The target is arsenate reductase from Gammaproteobacteria.

Target sequence: MPRKTMSATIIYHNPNCSKCRAALTLLQDKGIHADVIDYLVSTPDRHQIMTIINSGVAIEDLIRTHEDAWQALNINLHTASQDDLITAIIQHPNIMQRPIVLHQGLAFIARPPEKLLEIL

Starting binder sequence: DDEENYYYTLANIYYQANYIRELEAQGEPEKARRFRRVARRARRRMIKNLKKLKKKIKKEKKKKKKQ

Backbone model:
């Protein structure tokens, strides 16, 4: 089968994160080509974050609340506006949850990585 | 911006449905079933977002008509 179409799969990835490496390996093992975004090197823009939210992931689940950078902001996750939370991720990308896989119009948090098999 | 997000959310629902049909046509009904299960949960959130966006778009249009 010739490969003529653009990838329908994107992974937001941190190569220093074992869960991200495992998720990428699962995609590769299934023969799925994924566009890999190292989100700590190429900080997601507002459109990319909105795409994740508009594909079924709640903004609250995109925030790693244990991160020092998040805690220092003193933002209430449950009362803050969506715009404030998106701004926080753009300004402090290390607070963003990973791995995030966009596959066939569905956004998915692959934690643990083997849950990715539910959509592959 | 709000209208754009509304239509992108609809487009993603369509892509999910189309992929499920493709899996069934390819003889992959178990993959289709698994994907549908996950997509159904995500779709509840996506529909909630569509309702919020629709109200925001309506308010913006009403605001413009008042002046």
């Amino acid at each position: 089968m010739p490969r003529k179409t653009m990838s329908a799969t994107i992974i937001y990835h941190n190569p220093n994160c074992s869960k991200c490496r495992a998720a990428l390996t699962l995609l590769q093992d299934k023969g799925i080509h994924a566009d890999v975004i190292d989100y700590l090197v190429s900080t997601p823009d507002r459109h990319q974050i909105m795409t994740i939210i508009n594909s079924g992931v709640a903004i609250e689940d995109l925030i790693r609340t244990h991160e020092d950078a998040w805690q220092a902001l003193n933002i209430n996750l449950h009362t803050a506006s969506q715009d404030d939370l998106i701004t926080a991720i753009i300004q402090h990308p290390n607070i963003m949850q990973r791995p995030i896989v966009l596959h066939q119009g569905l956004a998915f948090i692959a934690r643990p990585p083997e849950k990715l098999l539910e959509i592959l | 911006d709000d209208e754009e997000n509304y239509y992108y959310t609809l487009a993603n629902i369509y892509y999910q449905a189309n992929y499920i049909r493709e899996l069934e046509a390819q003889g992959e009904p178990e993959k289709a079933r698994r994907f549908r299960r996950v997509a159904r949960r995500a779709r509840r959130r996506m529909i909630k977002n569509l309702k919020k966006l629709k109200k925001k778009i309506k308010k913006e249009k009403k605001k413009k008509k008042k002046q």

All structures and effects on binding described here are computed predictions, not laboratory measurements.

Does changing Y to L at position 19 of the binder raise, lower or preserve binding to the target? It is predicted to lower it. Y19, in the binder's first helix, rests against Q104 in a target loop. Leucine keeps that contact, but the binder's Q16 loses its packing with target G105 and L106. The broad tyrosine ring may seat this loop better than a branched aliphatic side chain does.

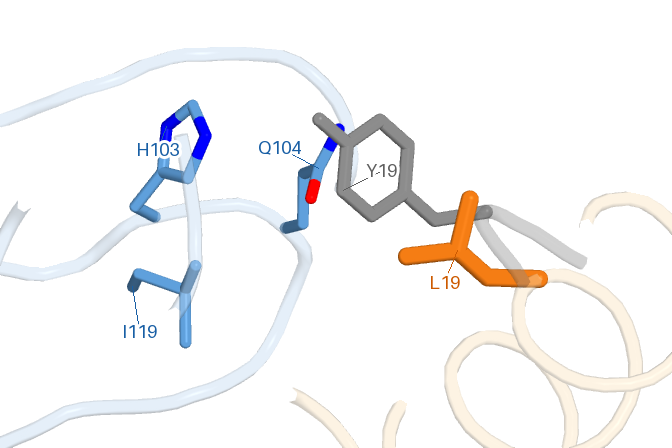
Y to L at position 19 is shown near target H103, Q104 and I119, with the old side chain gray, the new one orange and target residues blue. Only one of the repeated predictions is pictured each time, with dashes for its possible hydrogen bonds; the text goes by what most predictions agree on, which may be fewer bonds.

Briefly, what does Y to V at position 19 do to binding? It impairs it, in the model. Valine also reaches target Q104, so merely touching that residue is not enough. Like leucine, it lacks tyrosine's flat ring and hydroxyl, and it is a poor helix former besides. The parent sequence, meaning the best design so far, keeps Y19.

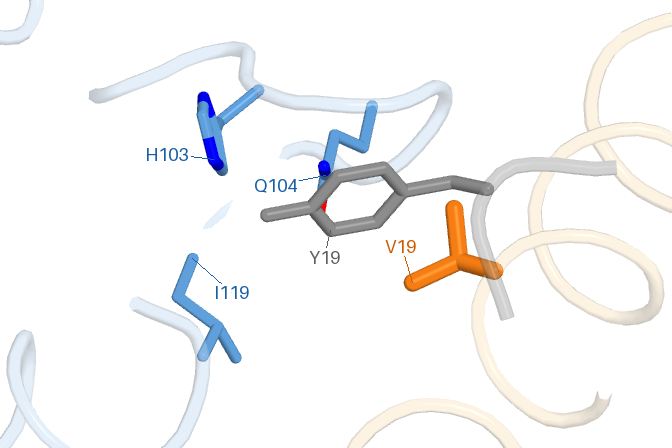
Y to V at position 19 is shown with target H103, Q104 and I119.

Does Y to D at position 15 damage binding? It doesn't; predicted binding improves. One helical turn from position 19, Y15 also leans on target Q104, whereas aspartate only grazes Q104 and G105. The contacts do not explain the gain, though a small charged residue may suit this polar edge. D15 joins the parent sequence.

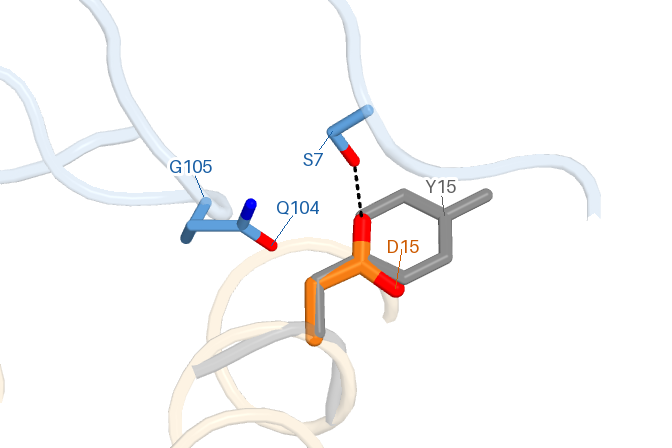
Y to D at position 15 is shown with target S7, Q104 and G105.

In what direction, if any, does N to Q at position 49 move binding? Upward, by the prediction. In the binder's second helix, N49 hardly reaches target I53. Glutamine, longer by a methylene, lies against I53 and hydrogen bonds to target N54 and Q82, so the extra reach probably brings its amide to partners that asparagine misses. Salt bridges also appear from binder D15 to target R3 and from binder R41 to target E118. Q49 is carried forward.

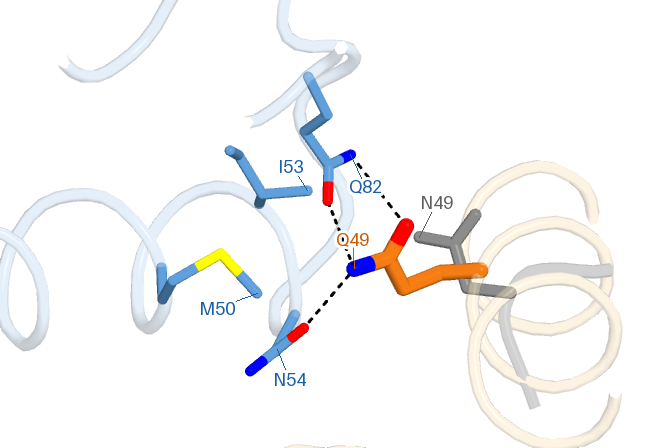
N to Q at position 49 is shown with target M50, I53, N54 and Q82.

What happens to binding in the variant with A to G at position 39? It is expected to go down. Both residues make only marginal contact with target L106. However, the neighboring binder residue V38 loses its hold on L106, and binder R34 loses a hydrogen bond to the backbone of target L120. Glycine's flexibility may loosen this stretch of the second helix.

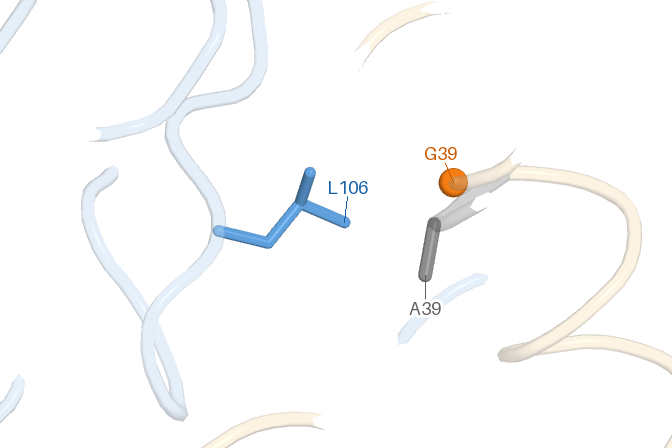
A to G at position 39 is shown with target L106.

True or false: with A to L at position 42, the binder binds less well than the parent sequence. True, and the predicted loss is large. A42 sits against G56 in a target loop. Leucine adds contact with target L106, but binder N5 loses its hydrogen bond to target N54, and binder N12 loses its bond to that residue's backbone. The larger side chain probably acts as a wedge where the two backbones need to come close.

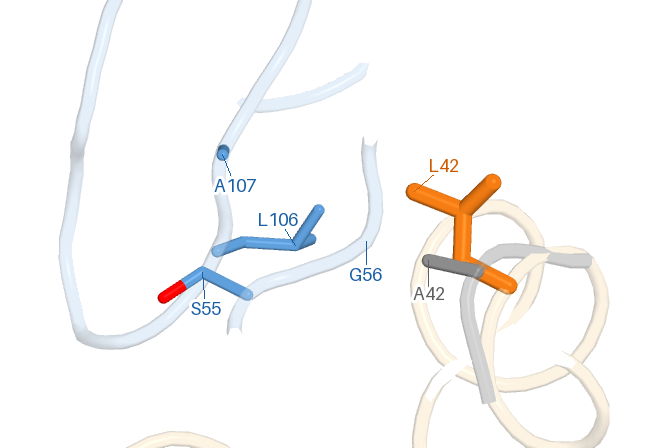
A to L at position 42 is shown with target S55, G56, L106 and A107.

Do R to Q at position 34 and F to Y at position 35 together raise, lower or preserve binding? They lower it, as modelled. Both lie in the second helix. Glutamine retains the contact with target E118 but lacks arginine's hydrogen bonds to the backbone of target L117 and L120. Tyrosine keeps phenylalanine's packing with target Q104, L106 and I119 and adds a hydrogen bond to the Q104 backbone. This variant alone cannot show which substitution is responsible.

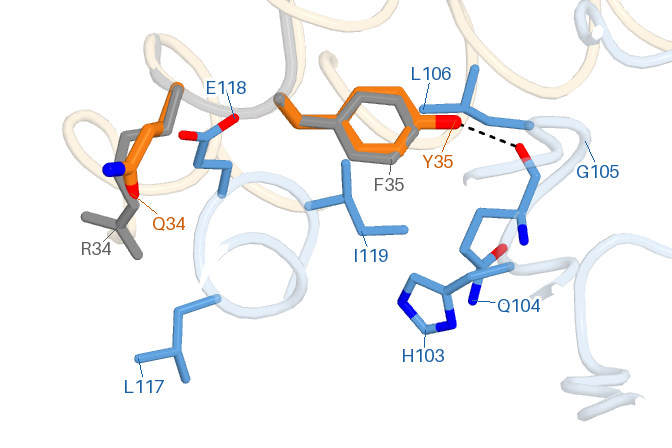
R to Q at position 34 and F to Y at position 35 are shown with target Q104, L106, L117, E118 and I119.

In short, how do Q to R at position 16 and M to Q at position 46 affect binding? The pair is predicted to impair it. In the first helix, arginine preserves Q16's hydrogen bond to the backbone of target G105 and its contact with L106, but no longer fits against G105. In the second, glutamine covers target S55 and G56 as methionine does and adds a bond to the N54 backbone. Binder N12 loses its own bond to that backbone, so the new one may be only an exchange. The two effects cannot be separated.

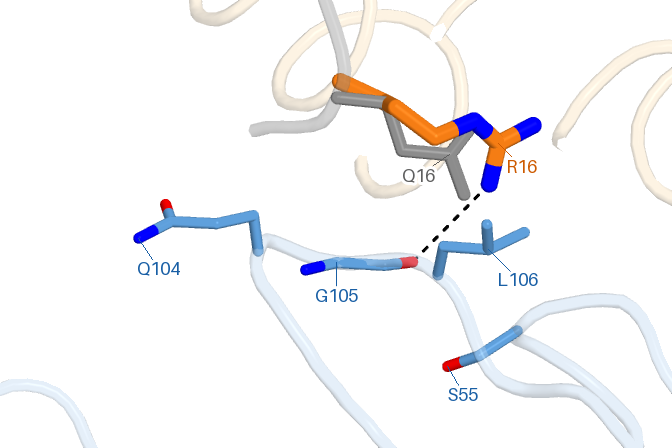
Q to R at position 16 is shown with target S55, Q104, G105 and L106.

Does N to D at position 5 harm binding? It doesn't; computed binding is about the same. Near the start of the first helix, N5 touches target M50 and hydrogen bonds to target N54. Aspartate has nearly the same shape and can also accept a hydrogen bond, and it keeps both interactions. With no clear gain, the parent sequence retains N5.

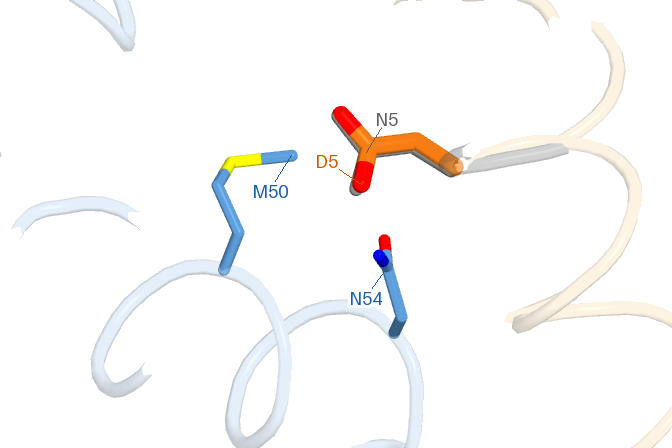
N to D at position 5 is shown with target M50 and N54.

Which way, if at all, does Q to Y at position 49 shift binding? Downward, according to the model. Tyrosine still lies against target I53 and hydrogen bonds to Q82, but the bond to N54 is gone. A rigid ring with a single hydroxyl seems unable to link the two target residues as glutamine's amide does.

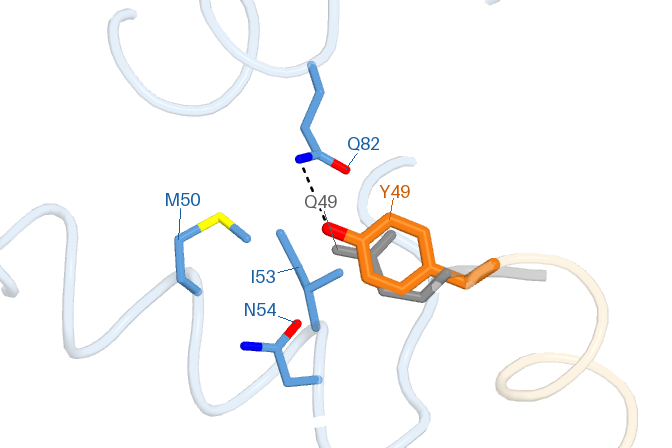
Q to Y at position 49 is shown with target M50, I53, N54 and Q82.

What becomes of binding in the variant with N to T at position 5? It is predicted to fall sharply. Threonine only brushes target M50 and N54, and the hydrogen bond to N54 disappears, as does the one from binder T9 a turn away. Since aspartate is tolerated, the position probably needs a polar group that extends as far as asparagine's, which threonine's hydroxyl does not.

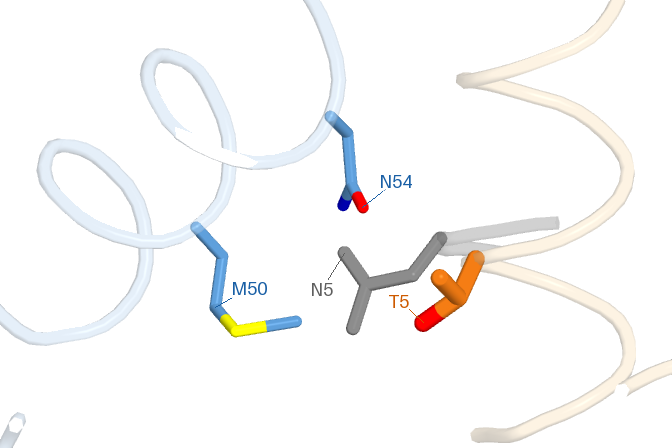
N to T at position 5 is shown with target M50 and N54.

True or false: Q to E at position 49 leaves the binder weaker than the parent sequence. True; it is expected to bind less well. Glutamate matches glutamine in length, yet makes no lasting contact with target I53, N54 or Q82. It cannot donate a hydrogen bond, and its charge may be costly beside I53. Together with the asparagine and tyrosine results, this suggests that both reach and a neutral amide matter here.

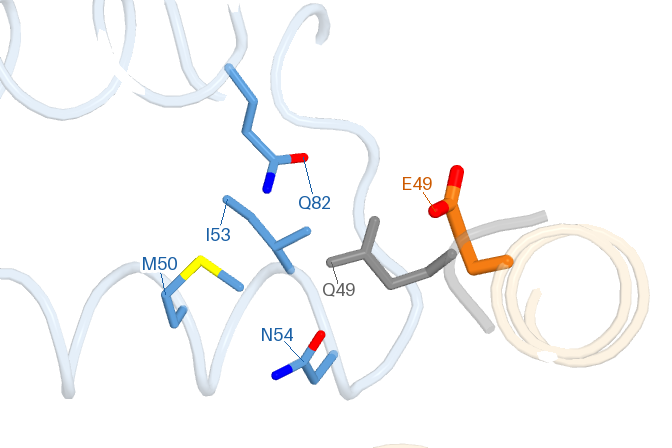
Q to E at position 49 is shown with target M50, I53, N54 and Q82.

Is binding raised, lowered or preserved by R to F at position 34? It is lowered greatly in the prediction. Arginine reaches the backbone of L117 and L120 at the target's C-terminal end, where a positive hydrogen bond donor suits exposed carbonyls and the acidic E118. Phenylalanine cannot make those bonds and scarcely meets E118. Binder V38 also loses contact with target L106, suggesting that the disturbance spreads along the helix.

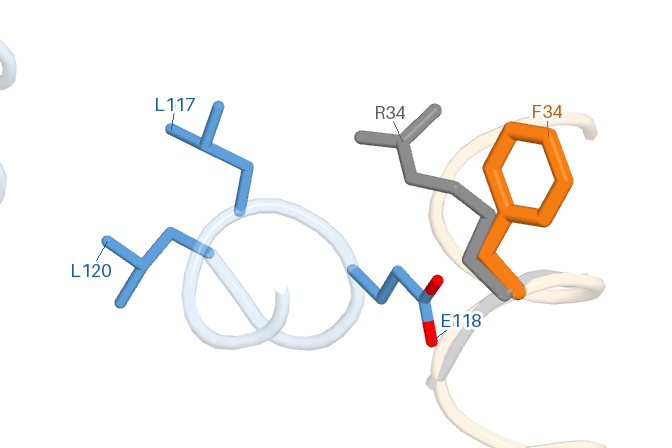
R to F at position 34 is shown with target L117, E118 and L120.

Briefly, what do Q to I at position 16 and Y to F at position 19 do to binding? Together they severely impair modelled binding. Isoleucine touches target G105 but gives up glutamine's hydrogen bond to its backbone and the contact with L106. Phenylalanine stays against target Q104, without tyrosine's hydroxyl. The lost backbone bond is a plausible cause, but neither substitution is tested alone.

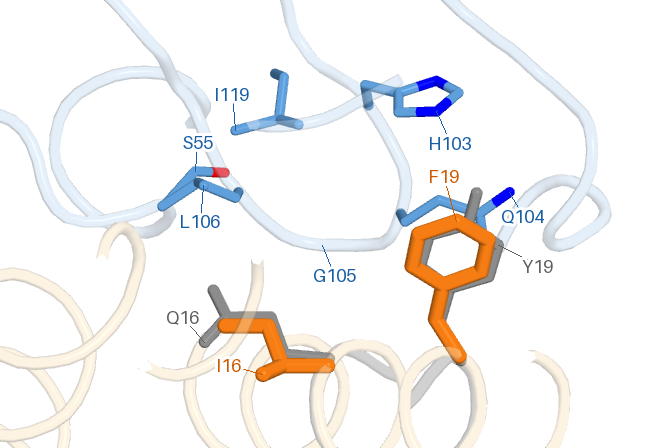
Q to I at position 16 and Y to F at position 19 are shown with target Q104, G105 and L106.

Do R to P at position 34 and M to A at position 46 damage binding? They do; predicted binding suffers badly, and the model cannot place the binder reliably. Proline tends to disrupt a helix and cannot supply arginine's bonds to the backbone of target L117 and L120. Alanine removes most of the side chain that covers target S55 and G56. Either or both could be responsible, and no new contacts can be trusted.

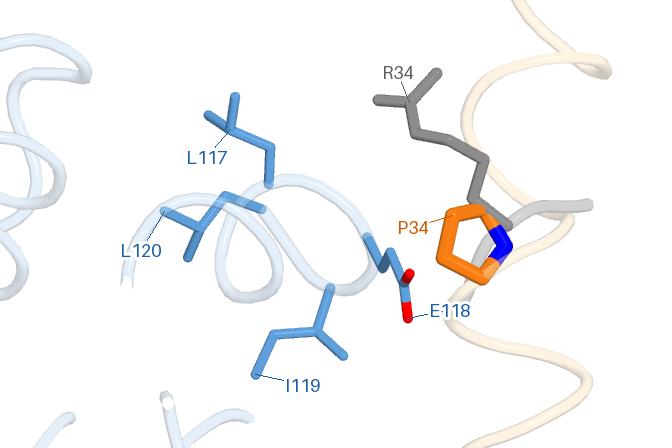
R to P at position 34 is shown near target L117, E118, I119 and L120, with the variant laid onto the parent's pose.

In what direction, if any, does F to Y at position 35 move binding on its own? Downward, as computed. Tyrosine again keeps the contacts with target Q104, L106 and I119 and bonds to the Q104 backbone, but binder R34 loses its bond to the L120 backbone. Accommodating the hydroxyl may shift the helix on this largely hydrophobic patch. This substitution could therefore account for the loss seen when it is paired with R to Q at position 34.

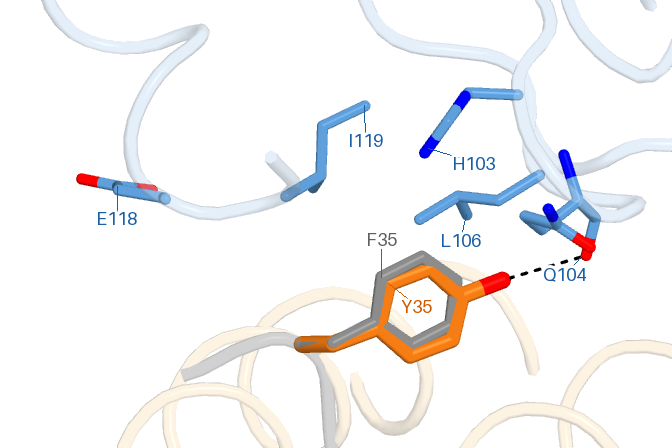
F to Y at position 35 is shown with target H103, Q104, L106, E118 and I119.

What happens to binding in the variant with K to I at position 31? It is expected to stay about level. In the second helix, K31 is barely within reach of target L120, while isoleucine settles against it. That hydrophobic contact brings no clear benefit, perhaps because it lies at the rim of the interface. The parent sequence keeps K31.

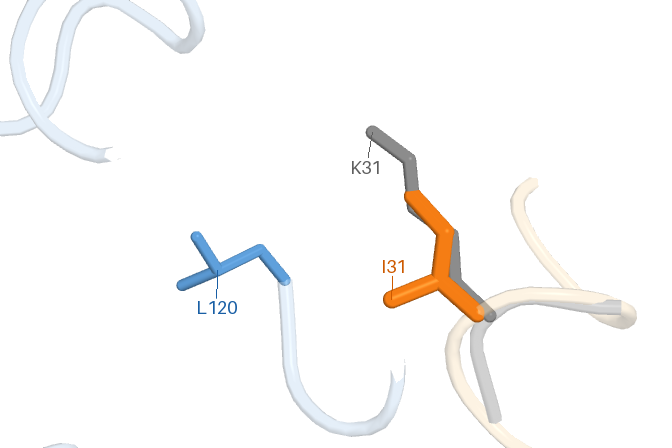
K to I at position 31 is shown with target L120.

True or false: with Y to E at position 8 and K to R at position 52, the binder no longer binds as well as the parent sequence. False; it is predicted to bind better. In the first helix, Y8 only skims target M1 and H47, whereas glutamate lies against target T51 and N54 and hydrogen bonds to both. In the second, arginine rests on target Q82, which lysine hardly reaches. These gains may outweigh the loss of the salt bridges from binder D15 and R41. Both substitutions are kept, though neither can be credited separately.

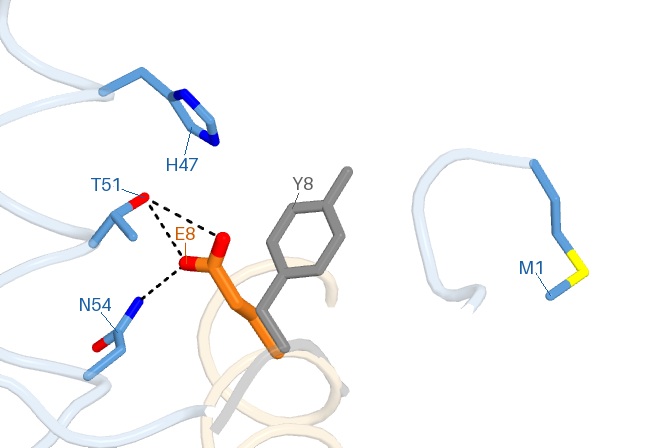
Y to E at position 8 is shown with target M1, H47, T51 and N54.

This variant is the best design overall, with a confidently modelled interface and far better predicted binding than the start. It carries Y to E at position 8, Y to D at position 15, N to Q at position 49 and K to R at position 52.

Final binder sequence: DDEENYYETLANIYDQANYIRELEAQGEPEKARRFRRVARRARRRMIKQLKRLKKKIKKEKKKKKKQ

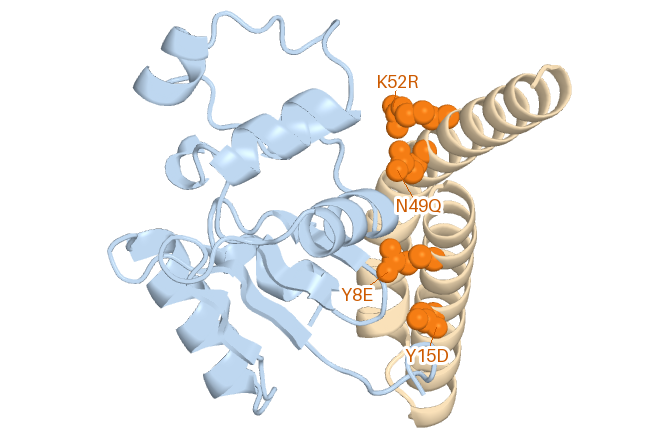
The final complex is shown with the target pale blue, the binder pale orange and the side chains that differ from the start as orange spheres.

The predictions favor a binder that surrounds target N54 with polar side chains: asparagine or aspartate at position 5, together with E8, T9, N12 and Q49. Position 49 does best with a long, neutral amide, and nearby R52 adds contact with target Q82. Around target G56, the favored arrangement is a small residue at position 42, with M46 alongside and R45 bonding to the backbone.

At the target's Q104 to L106 segment, the predictions favor Q16 for the G105 backbone, tyrosine at position 19, and aspartate over tyrosine at position 15. Binder F35 and V38 supply hydrophobic cover for target L106 and I119, with V38 also reaching F108. Arginine remains the choice at position 34 beside target E118, although its backbone bonds are not evident in the final model.

The predictions argue against threonine at position 5, leucine or valine at 19, phenylalanine at 34, an added hydroxyl at 35, glycine at 39, bulk at 42, and glutamate or tyrosine at 49.